# Designing a nanobody against a DUF2175 protein

How can a binder cover exposed aromatic and aliphatic side chains while accommodating the charges and backbone groups among them? Burying a greasy surface is generally favorable, but a polar group stripped of water needs a new partner. This site on a DUF2175 domain-containing protein from Thermoplasmata presents both kinds of chemistry.

The target sequence, possibly one domain of the protein: MEYKCYICKKAFRSGEKFTFTKEGSVHLDCFVSDKRLKIEENKIEKLRTLSLILDYELTYLVELLNIKPEDDESKEITRQKIKELEKASGETTKMIYEL

The starting nanobody: QVQLQESGGGLVQAGDSLRLSCTTSGSTFDILIVGWFRQAPGEEREFGASIAFNGFTYYADSVKGRFTISRDNAKNTVYLQMNSLKAEDTAVYYCAAISWRSISNPDGFDYWGQGTQVTVSS

This is the structural model for those sequences.
Amino acid sequence: MEYKCYICKKAFRSGEKFTFTKEGSVHLDCFVSDKRLKIEENKIEKLRTLSLILDYELTYLVELLNIKPEDDESKEITRQKIKELEKASGETTKMIYEL
Amino acid sequence: QVQLQESGGGLVQAGDSLRLSCTTSGSTFDILIVGWFRQAPGEEREFGASIAFNGFTYYADSVKGRFTISRDNAKNTVYLQMNSLKAEDTAVYYCAAISWRSISNPDGFDYWGQGTQVTVSS
Repeated sequence: MEYKCYICKKAFRSGEKFTFTKEGSVHLDCFVSDKRLKIEENKIEKLRTLSLILDYELTYLVELLNIKPEDDESKEITRQKIKELEKASGETTKMIYEL
Repeated sequence: QVQLQESGGGLVQAGDSLRLSCTTSGSTFDILIVGWFRQAPGEEREFGASIAFNGFTYYADSVKGRFTISRDNAKNTVYLQMNSLKAEDTAVYYCAAISWRSISNPDGFDYWGQGTQVTVSS
């Protein structure tokens, strides 16, 4: 199984934002740009809003991964927040995919 | 720093079901993808199924429809439910993971469990 963007076919670099859909792994920008080309004009504002939300969710998730908590209680707090963002970003990804 | 432990393997008869578990420990919040691979005697290790951090799942054609990957967020555990088992499913099953830091290497899973034997008798 290869983890390359299914739109541009390029590997991911450190710091790039990406998500997963039923088609595989994809850069955030590639995912949104491809969807923008395919959707009805009356859905463009919804796409814009959802892509901003996903961008924030993925940004926050990456920042949480960098906290590196040192005791068990702080590790559990961080893990729970990461899991919440993983779920939220998956839901936002699905909403964009189904537009 | 991620450790993976498989469990649930064993000897079963064709047509039976079996559920494998993969429990992760260590830096568990750094995990991007967890997958299941298998290796039959004399064969190369092959991809079975995987689940990404956001919940999307992927299956090899050879197991699609019979196997289901899932996870329990509270237990740091990924499951492989194997239904309608066949003799050709006999293999050592490995849990593997990709970390967020290793996604730029598209060829490899960084962390591997020791494997659990599944034997399906005819």

Every structure and every effect on binding here comes from a computational assessment, not from measurement. Residues are numbered sequentially along each chain, without an antibody numbering scheme.

In the starting model, the binder's CDR2 loop gathers around target Phe20, CDR3 lies against target Tyr3, Phe12 and Phe18, and CDR1 reaches target Ile82. All mutations are in the binder, and each trial is made from and compared with the parent sequence, meaning the best design so far.

1. Is predicted binding better, worse or the same with proline in place of Ala52, isoleucine in place of Phe53 and tyrosine in place of Phe56? Far worse. In the parent, these CDR2 residues all rest against target Phe20, but the variant cannot be placed reliably. Reshaping the loop may spoil that fit, though no single mutation can be blamed.

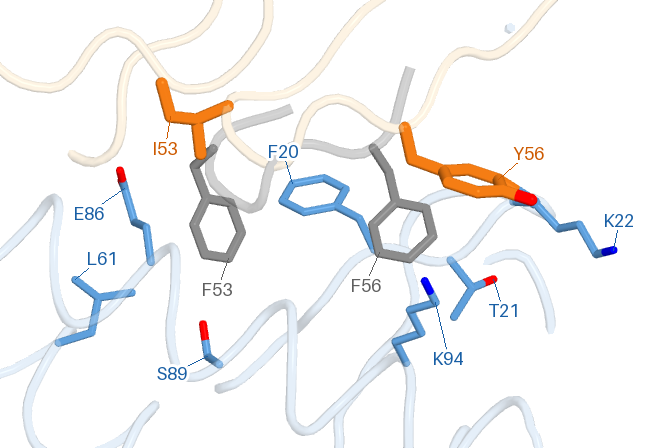
Tyrosine in place of Phe56 and isoleucine in place of Phe53 near target Phe20, Lys22 and Leu61, with old side chains gray, new ones orange and target residues blue. These views use one predicted model apiece and draw its polar contacts as dashes; the text follows the consensus of the predictions, so the two can differ.

2. Is the binder likely to gain or lose affinity with leucine in place of Ile33, aspartate in place of Ser104 and serine in place of Pro106? Likely neither, and the parent stays. Asp104 in CDR3 adds hydrogen bonds to target Ser14, while Leu33 in CDR1 loses target Tyr3 and only grazes Phe20. The polar gain may offset the lost packing.

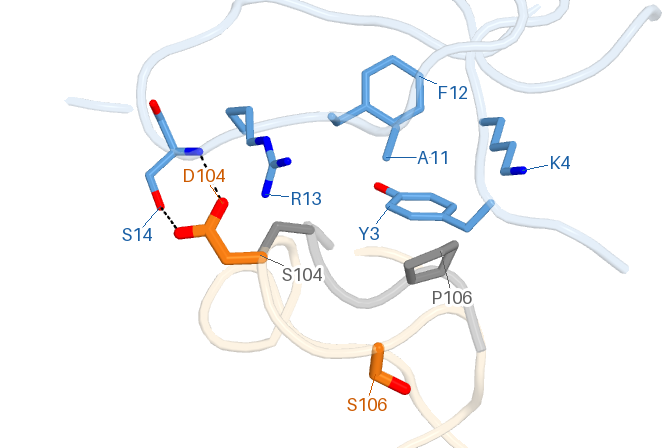
Aspartate in place of Ser104 and serine in place of Pro106, near target Tyr3, Phe12 and Ser14.

3. With tryptophan in place of Ser50 and histidine in place of Phe53, does predicted binding go down? Yes, it drops sharply, and no dependable pose emerges. Binder Phe53 normally sits among target Phe20, Leu58, Leu61 and Glu86. Histidine may be too polar for this largely greasy spot, and tryptophan may crowd the space around small Ser50.

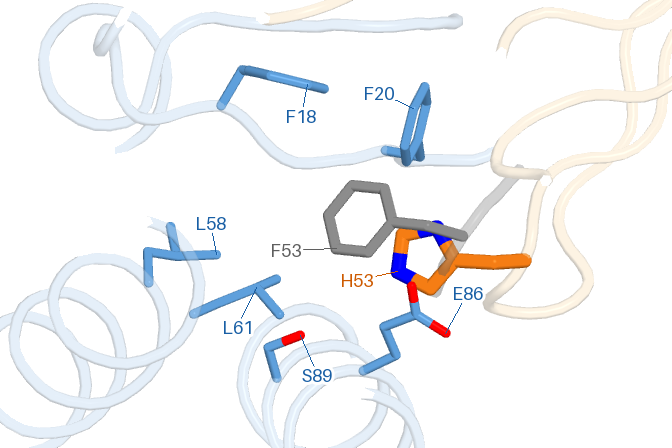
Histidine in place of Phe53, near target Phe20, Leu58 and Leu61.

4. Is modelled binding better, worse or unchanged with aspartate in place of Phe29, valine in place of Ile103 and glutamate in place of Ser104? Better, and all three are carried forward. Asp29 in CDR1 keeps target Ile82 and trades Pro69 for Arg79. In CDR3, Val103 retains target Phe12 and Phe18, while Glu104 meets target Arg13 and hydrogen-bonds to the Ser14 backbone. Placing acids beside arginines plausibly helps, although no salt bridge is modelled.

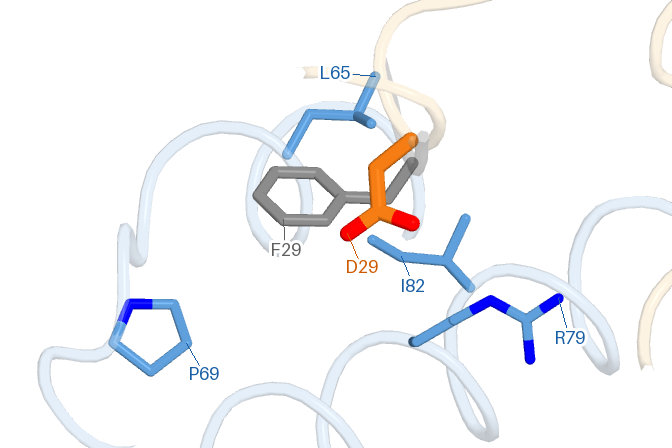
Aspartate in place of Phe29, near target Pro69, Arg79 and Ile82.

5. Is affinity likely to rise or fall with tyrosine in place of Ala52 and alanine in place of Asp107? Likely to fall a long way. Tyr52 still touches target Phe20, but binder Tyr58 loses its hold on target Phe20, Thr21 and Gly24. Since Asp107 made little contact, the likelier cause is the new ring displacing its CDR2 neighbor.

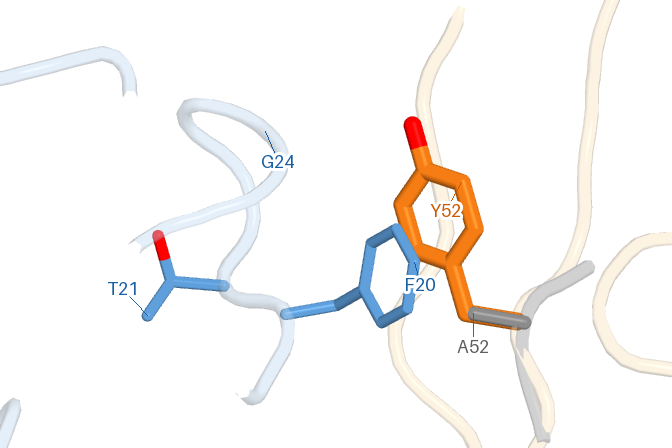
Tyrosine in place of Ala52, near target Phe20, Thr21 and Gly24.

6. How does predicted binding compare with tryptophan in place of Ile33 and isoleucine in place of Val103? It is far worse. Trp33 keeps target Phe20 but exchanges Tyr3 for Met1. Ile103 restores the starting residue and covers the same target rings as valine, so bulk at position 33 is the stronger suspect.

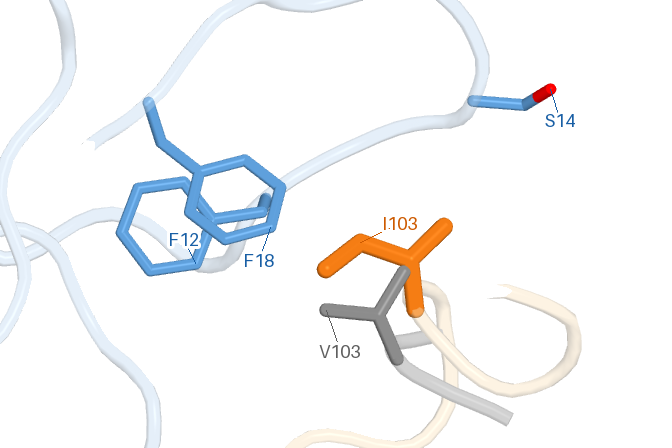
Isoleucine in place of Val103, near target Phe12, Ser14 and Phe18.

7. With arginine in place of Asp30 and tryptophan in place of Phe109, does computed binding weaken? Yes, greatly. Arg30 in CDR1 gains a salt bridge to target Glu86, yet binder Phe53 loses target Leu58 and Leu61, and position 109 leaves target Tyr3. The new charge pair apparently cannot repay the disturbed packing.

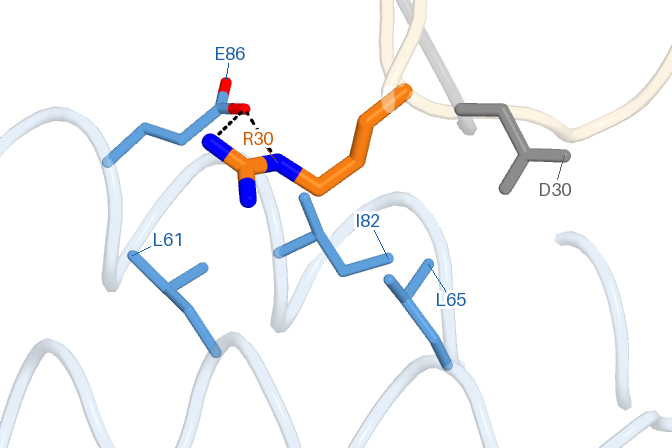
Arginine in place of Asp30, near target Leu65, Ile82 and Glu86.

8. Is predicted binding better, worse or the same with phenylalanine in place of Ser50, tyrosine in place of Phe53 and lysine in place of Pro106? Much worse, with no trustworthy pose. A hydroxyl at position 53 could be costly to bury against the target's leucines, but bulk at position 50 or a loosened CDR3 could also be responsible.

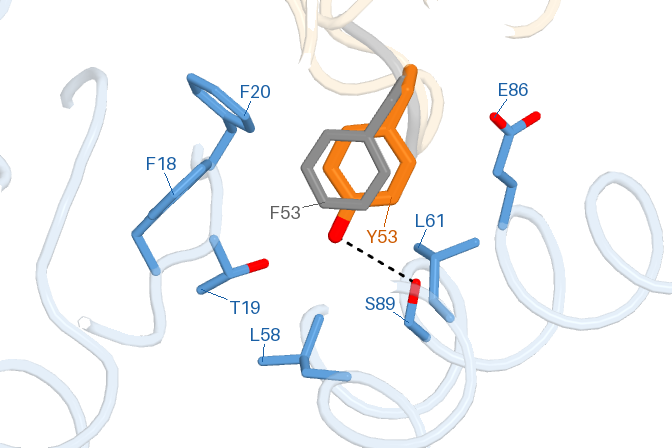
Tyrosine in place of Phe53, near target Phe20, Leu58 and Glu86.

9. Should we expect a gain or loss of affinity with glutamine in place of Asn54, valine in place of Ile98 and tyrosine in place of Gly108? A large loss is expected, and the binder's placement becomes uncertain. In the parent, Asn54 hydrogen-bonds to target Thr19 and the Phe20 backbone. The longer glutamine may overshoot these partners, though the CDR3 mutations cloud that reading.

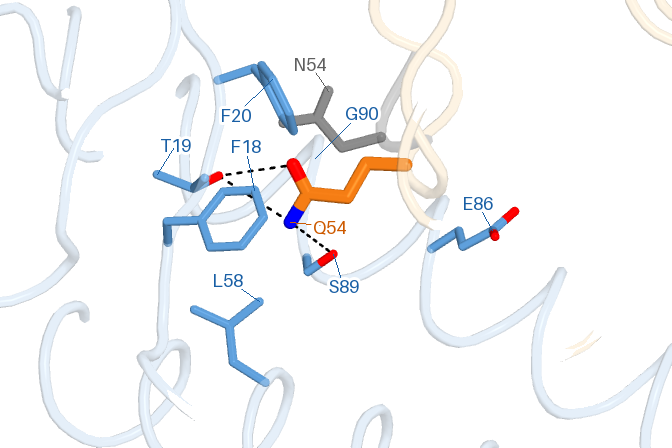
Glutamine in place of Asn54, near target Thr19, Phe20 and Gly90.

10. With arginine in place of Asp30, tryptophan in place of Phe53 and leucine in place of Ser99, does predicted binding go down? Yes, steeply, and no convincing complex forms. Of the replaced residues, only Phe53 made substantial contact. Tryptophan may be too large for its niche, although Arg30 also appeared in an earlier losing variant.

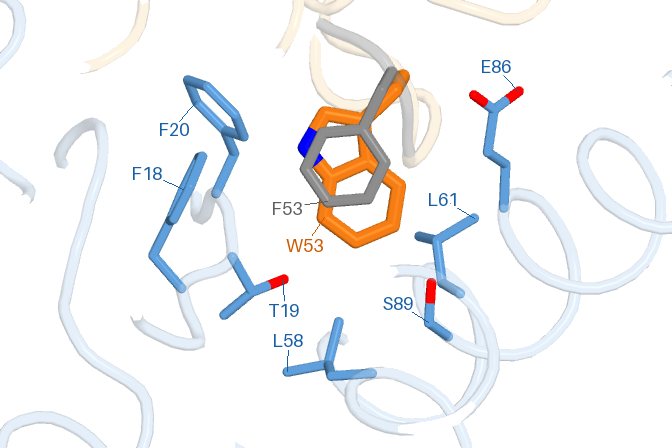
Tryptophan in place of Phe53, near target Phe20, Leu58 and Leu61.

11. Is modelled binding stronger, weaker or unchanged with leucine in place of Asn54, tyrosine in place of Val103 and aspartate in place of Glu104? Far weaker. The binder adopts a different pose, with Leu54 against target Leu28 and Asp29, and Asp104 lacking a lasting partner. Leucine cannot make asparagine's side-chain hydrogen bonds, which may have helped fix the original orientation.

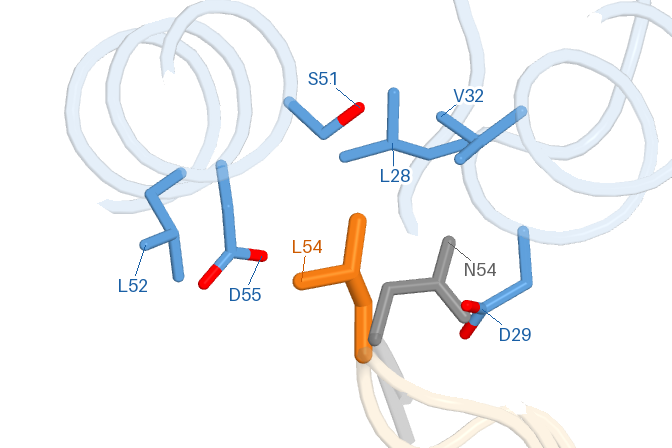
Leucine in place of Asn54 near target Leu28, Asp29 and Asp55, with the old binder laid onto the new pose.

12. Is affinity likely to rise or fall with proline in place of Ser50, phenylalanine in place of Tyr58 and glutamate in place of Pro106? Likely to fall heavily, with no reliable pose. Phe58 lacks the hydroxyl that presumably bonds to the backbone of target Thr21. Proline at position 50 could also distort the base of CDR2.

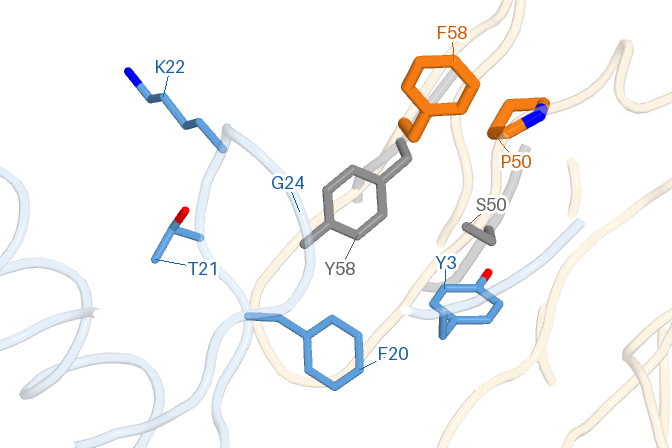
Phenylalanine in place of Tyr58 and proline in place of Ser50 near target Phe20 and Thr21, with the variant laid onto the earlier design's pose.

13. With methionine in place of Phe53 and tryptophan in place of Tyr58, does computed binding drop? Yes, severely, and the binder finds no clear position. Both original rings lie against target Phe20. Their replacements remain hydrophobic, which suggests that shape, or tyrosine's hydrogen bond, matters beyond greasiness.

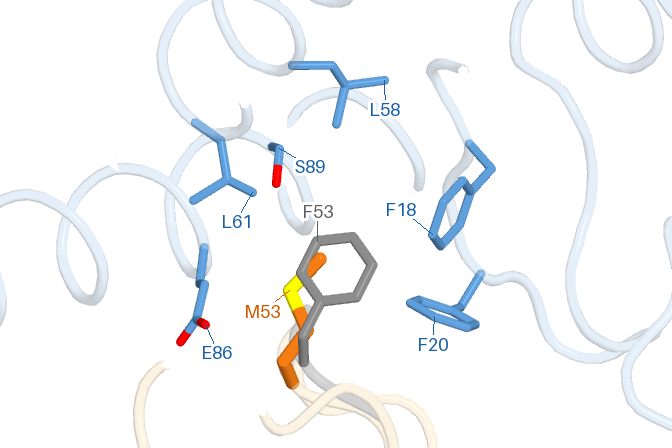
Methionine in place of Phe53, near target Phe20, Leu58 and Leu61.

14. Is predicted binding better, worse or the same with lysine in place of Ile98 and glycine in place of Glu104? Far worse. The pose changes, moving position 98 from target Tyr3 to Phe20 and taking position 104 away from target Arg13 and Ser14. Either the added positive charge or the missing glutamate could unsettle CDR3.

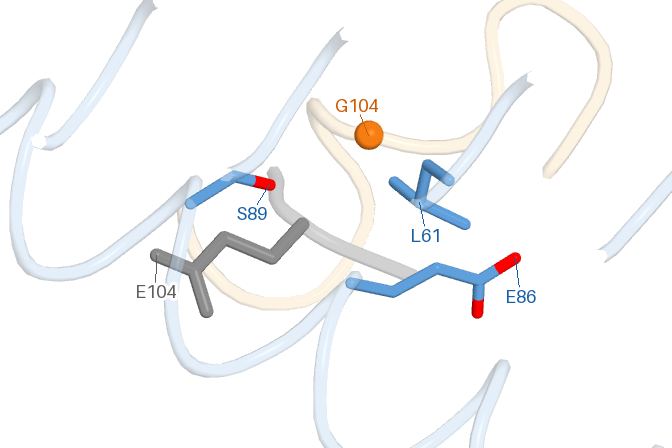
Glycine in place of Glu104 near target Leu61, Glu86 and Ser89, with the old binder laid onto the new pose.

15. Is the binder likely to gain or lose affinity with valine in place of Thr28 and lysine in place of Ile98? Likely to gain, and both enter the parent sequence. Lys98 lies against target Tyr3 as isoleucine did, while Val28 merely brushes target Arg79. Binder Arg101 gains hydrogen bonds to target Asn66 and the Leu65 backbone, so the benefit may be indirect. Glycine now looks the likelier problem in the previous trial.

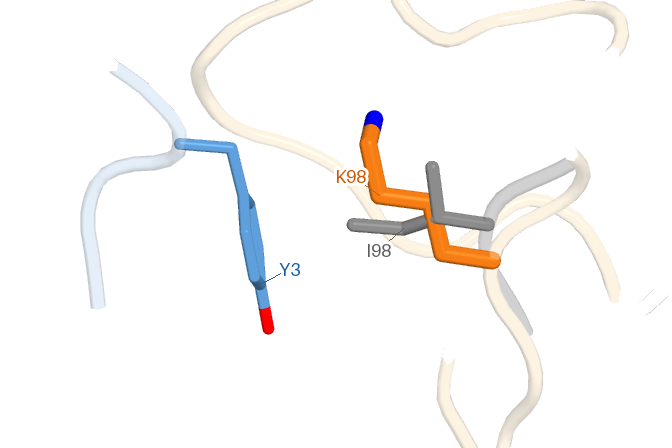
Lysine in place of Ile98, beside target Tyr3.

16. With asparagine in place of Asp29 and arginine in place of both Leu32 and Tyr58, does predicted binding go down? Yes, by a wide margin. Asn29 loses target Arg79, both arginines give up target Phe20, and position 58 no longer bonds to the backbone of target Thr21. Long, charged side chains seem poor covers for this aromatic patch.

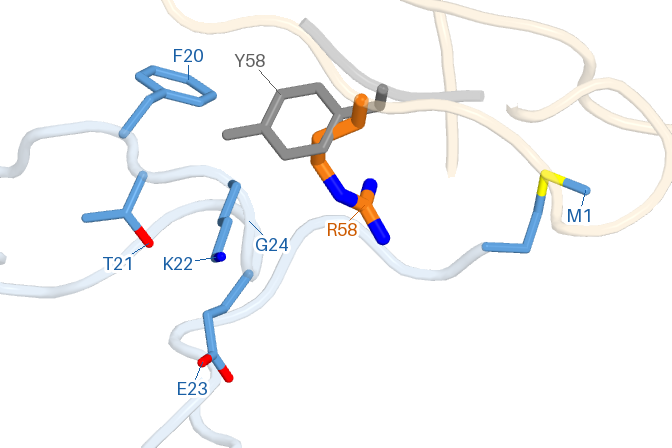
Arginine in place of Tyr58, near target Phe20, Lys22 and Glu23.

17. How does modelled binding compare with serine in place of Phe53, asparagine in place of Trp100 and leucine in place of Phe109? It is much worse. Ser53 keeps only target Glu86, Asn100 skims target Phe18 and Leu65 and loses Leu61, and Leu109 leaves target Tyr3. Removing these rings probably uncovers too much hydrophobic surface.

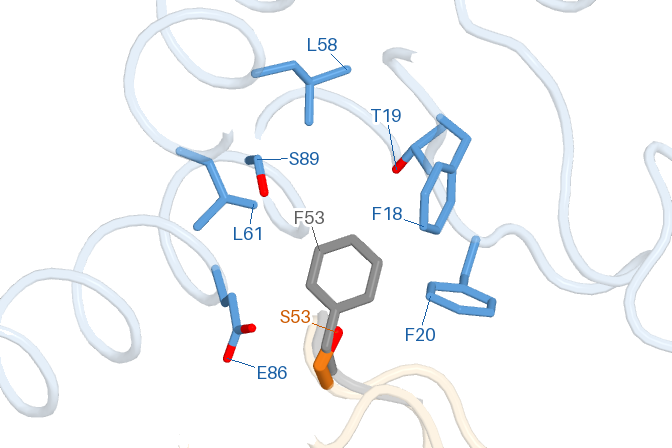
Serine in place of Phe53, near target Phe20, Leu61 and Glu86.

18. Is affinity likely to rise or fall with threonine in place of Val28, serine in place of Arg101 and tyrosine in place of Asp107? Likely to rise, and all three are kept. Tyr107 rests on and hydrogen-bonds to target Glu2, where aspartate had no stable contact. Ser101 gives up arginine's hydrogen bonds but removes a positive charge near target Lys68, and Thr28 makes no lasting contact. Both the new contact and reduced repulsion may contribute.

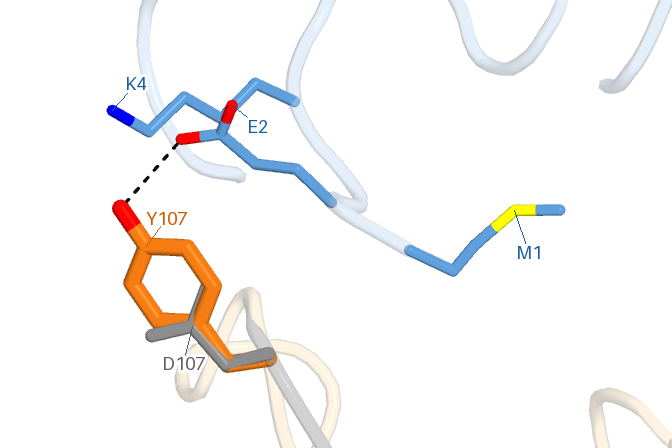
Tyrosine in place of Asp107, near target Met1, Glu2 and Lys4.

The best design overall comes from trial 18 and is predicted to bind far better than the start. It carries the new residues Asp29, Lys98, Ser101, Val103, Glu104 and Tyr107.

Its sequence: QVQLQESGGGLVQAGDSLRLSCTTSGSTDDILIVGWFRQAPGEEREFGASIAFNGFTYYADSVKGRFTISRDNAKNTVYLQMNSLKAEDTAVYYCAAKSWSSVENPYGFDYWGQGTQVTVSS

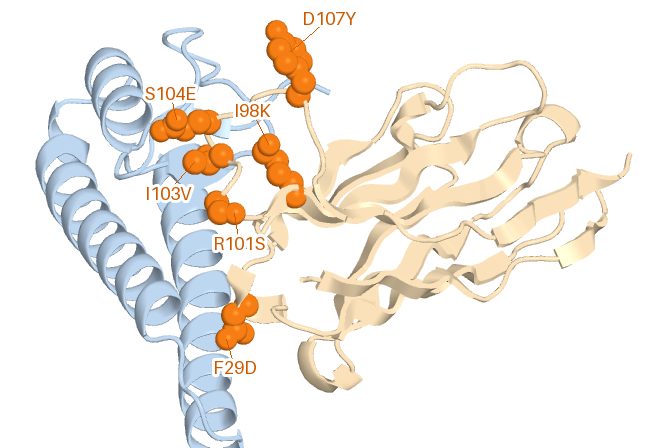
The whole final complex, with the target pale blue, the binder pale orange and side chains that differ from the start as orange spheres.

The predictions favor a binder that fits CDR2 closely around target Phe20. That means a small Ala52, Phe53 reaching target Leu58 and Leu61, an aromatic Phe56, and Asn54 and Tyr58 hydrogen-bonding to the target backbone. Binder Leu32, Ile33, Trp100, Val103 and Phe109 extend the hydrophobic cover across target Tyr3, Phe12 and Phe18, and position 98 accepts isoleucine or lysine.

Around that core, they favor complementary polar groups: acids at binder positions 29 and 104, toward target Arg79 and Arg13, a neutral residue at 101, and tyrosine at 107 beside target Glu2. These arrived in combinations, so their separate contributions are inferred.

They disfavor variants that replace binder Phe53, Asn54 or Tyr58, add bulk at positions 33, 50 or 52, or gain a salt bridge at the cost of hydrophobic packing.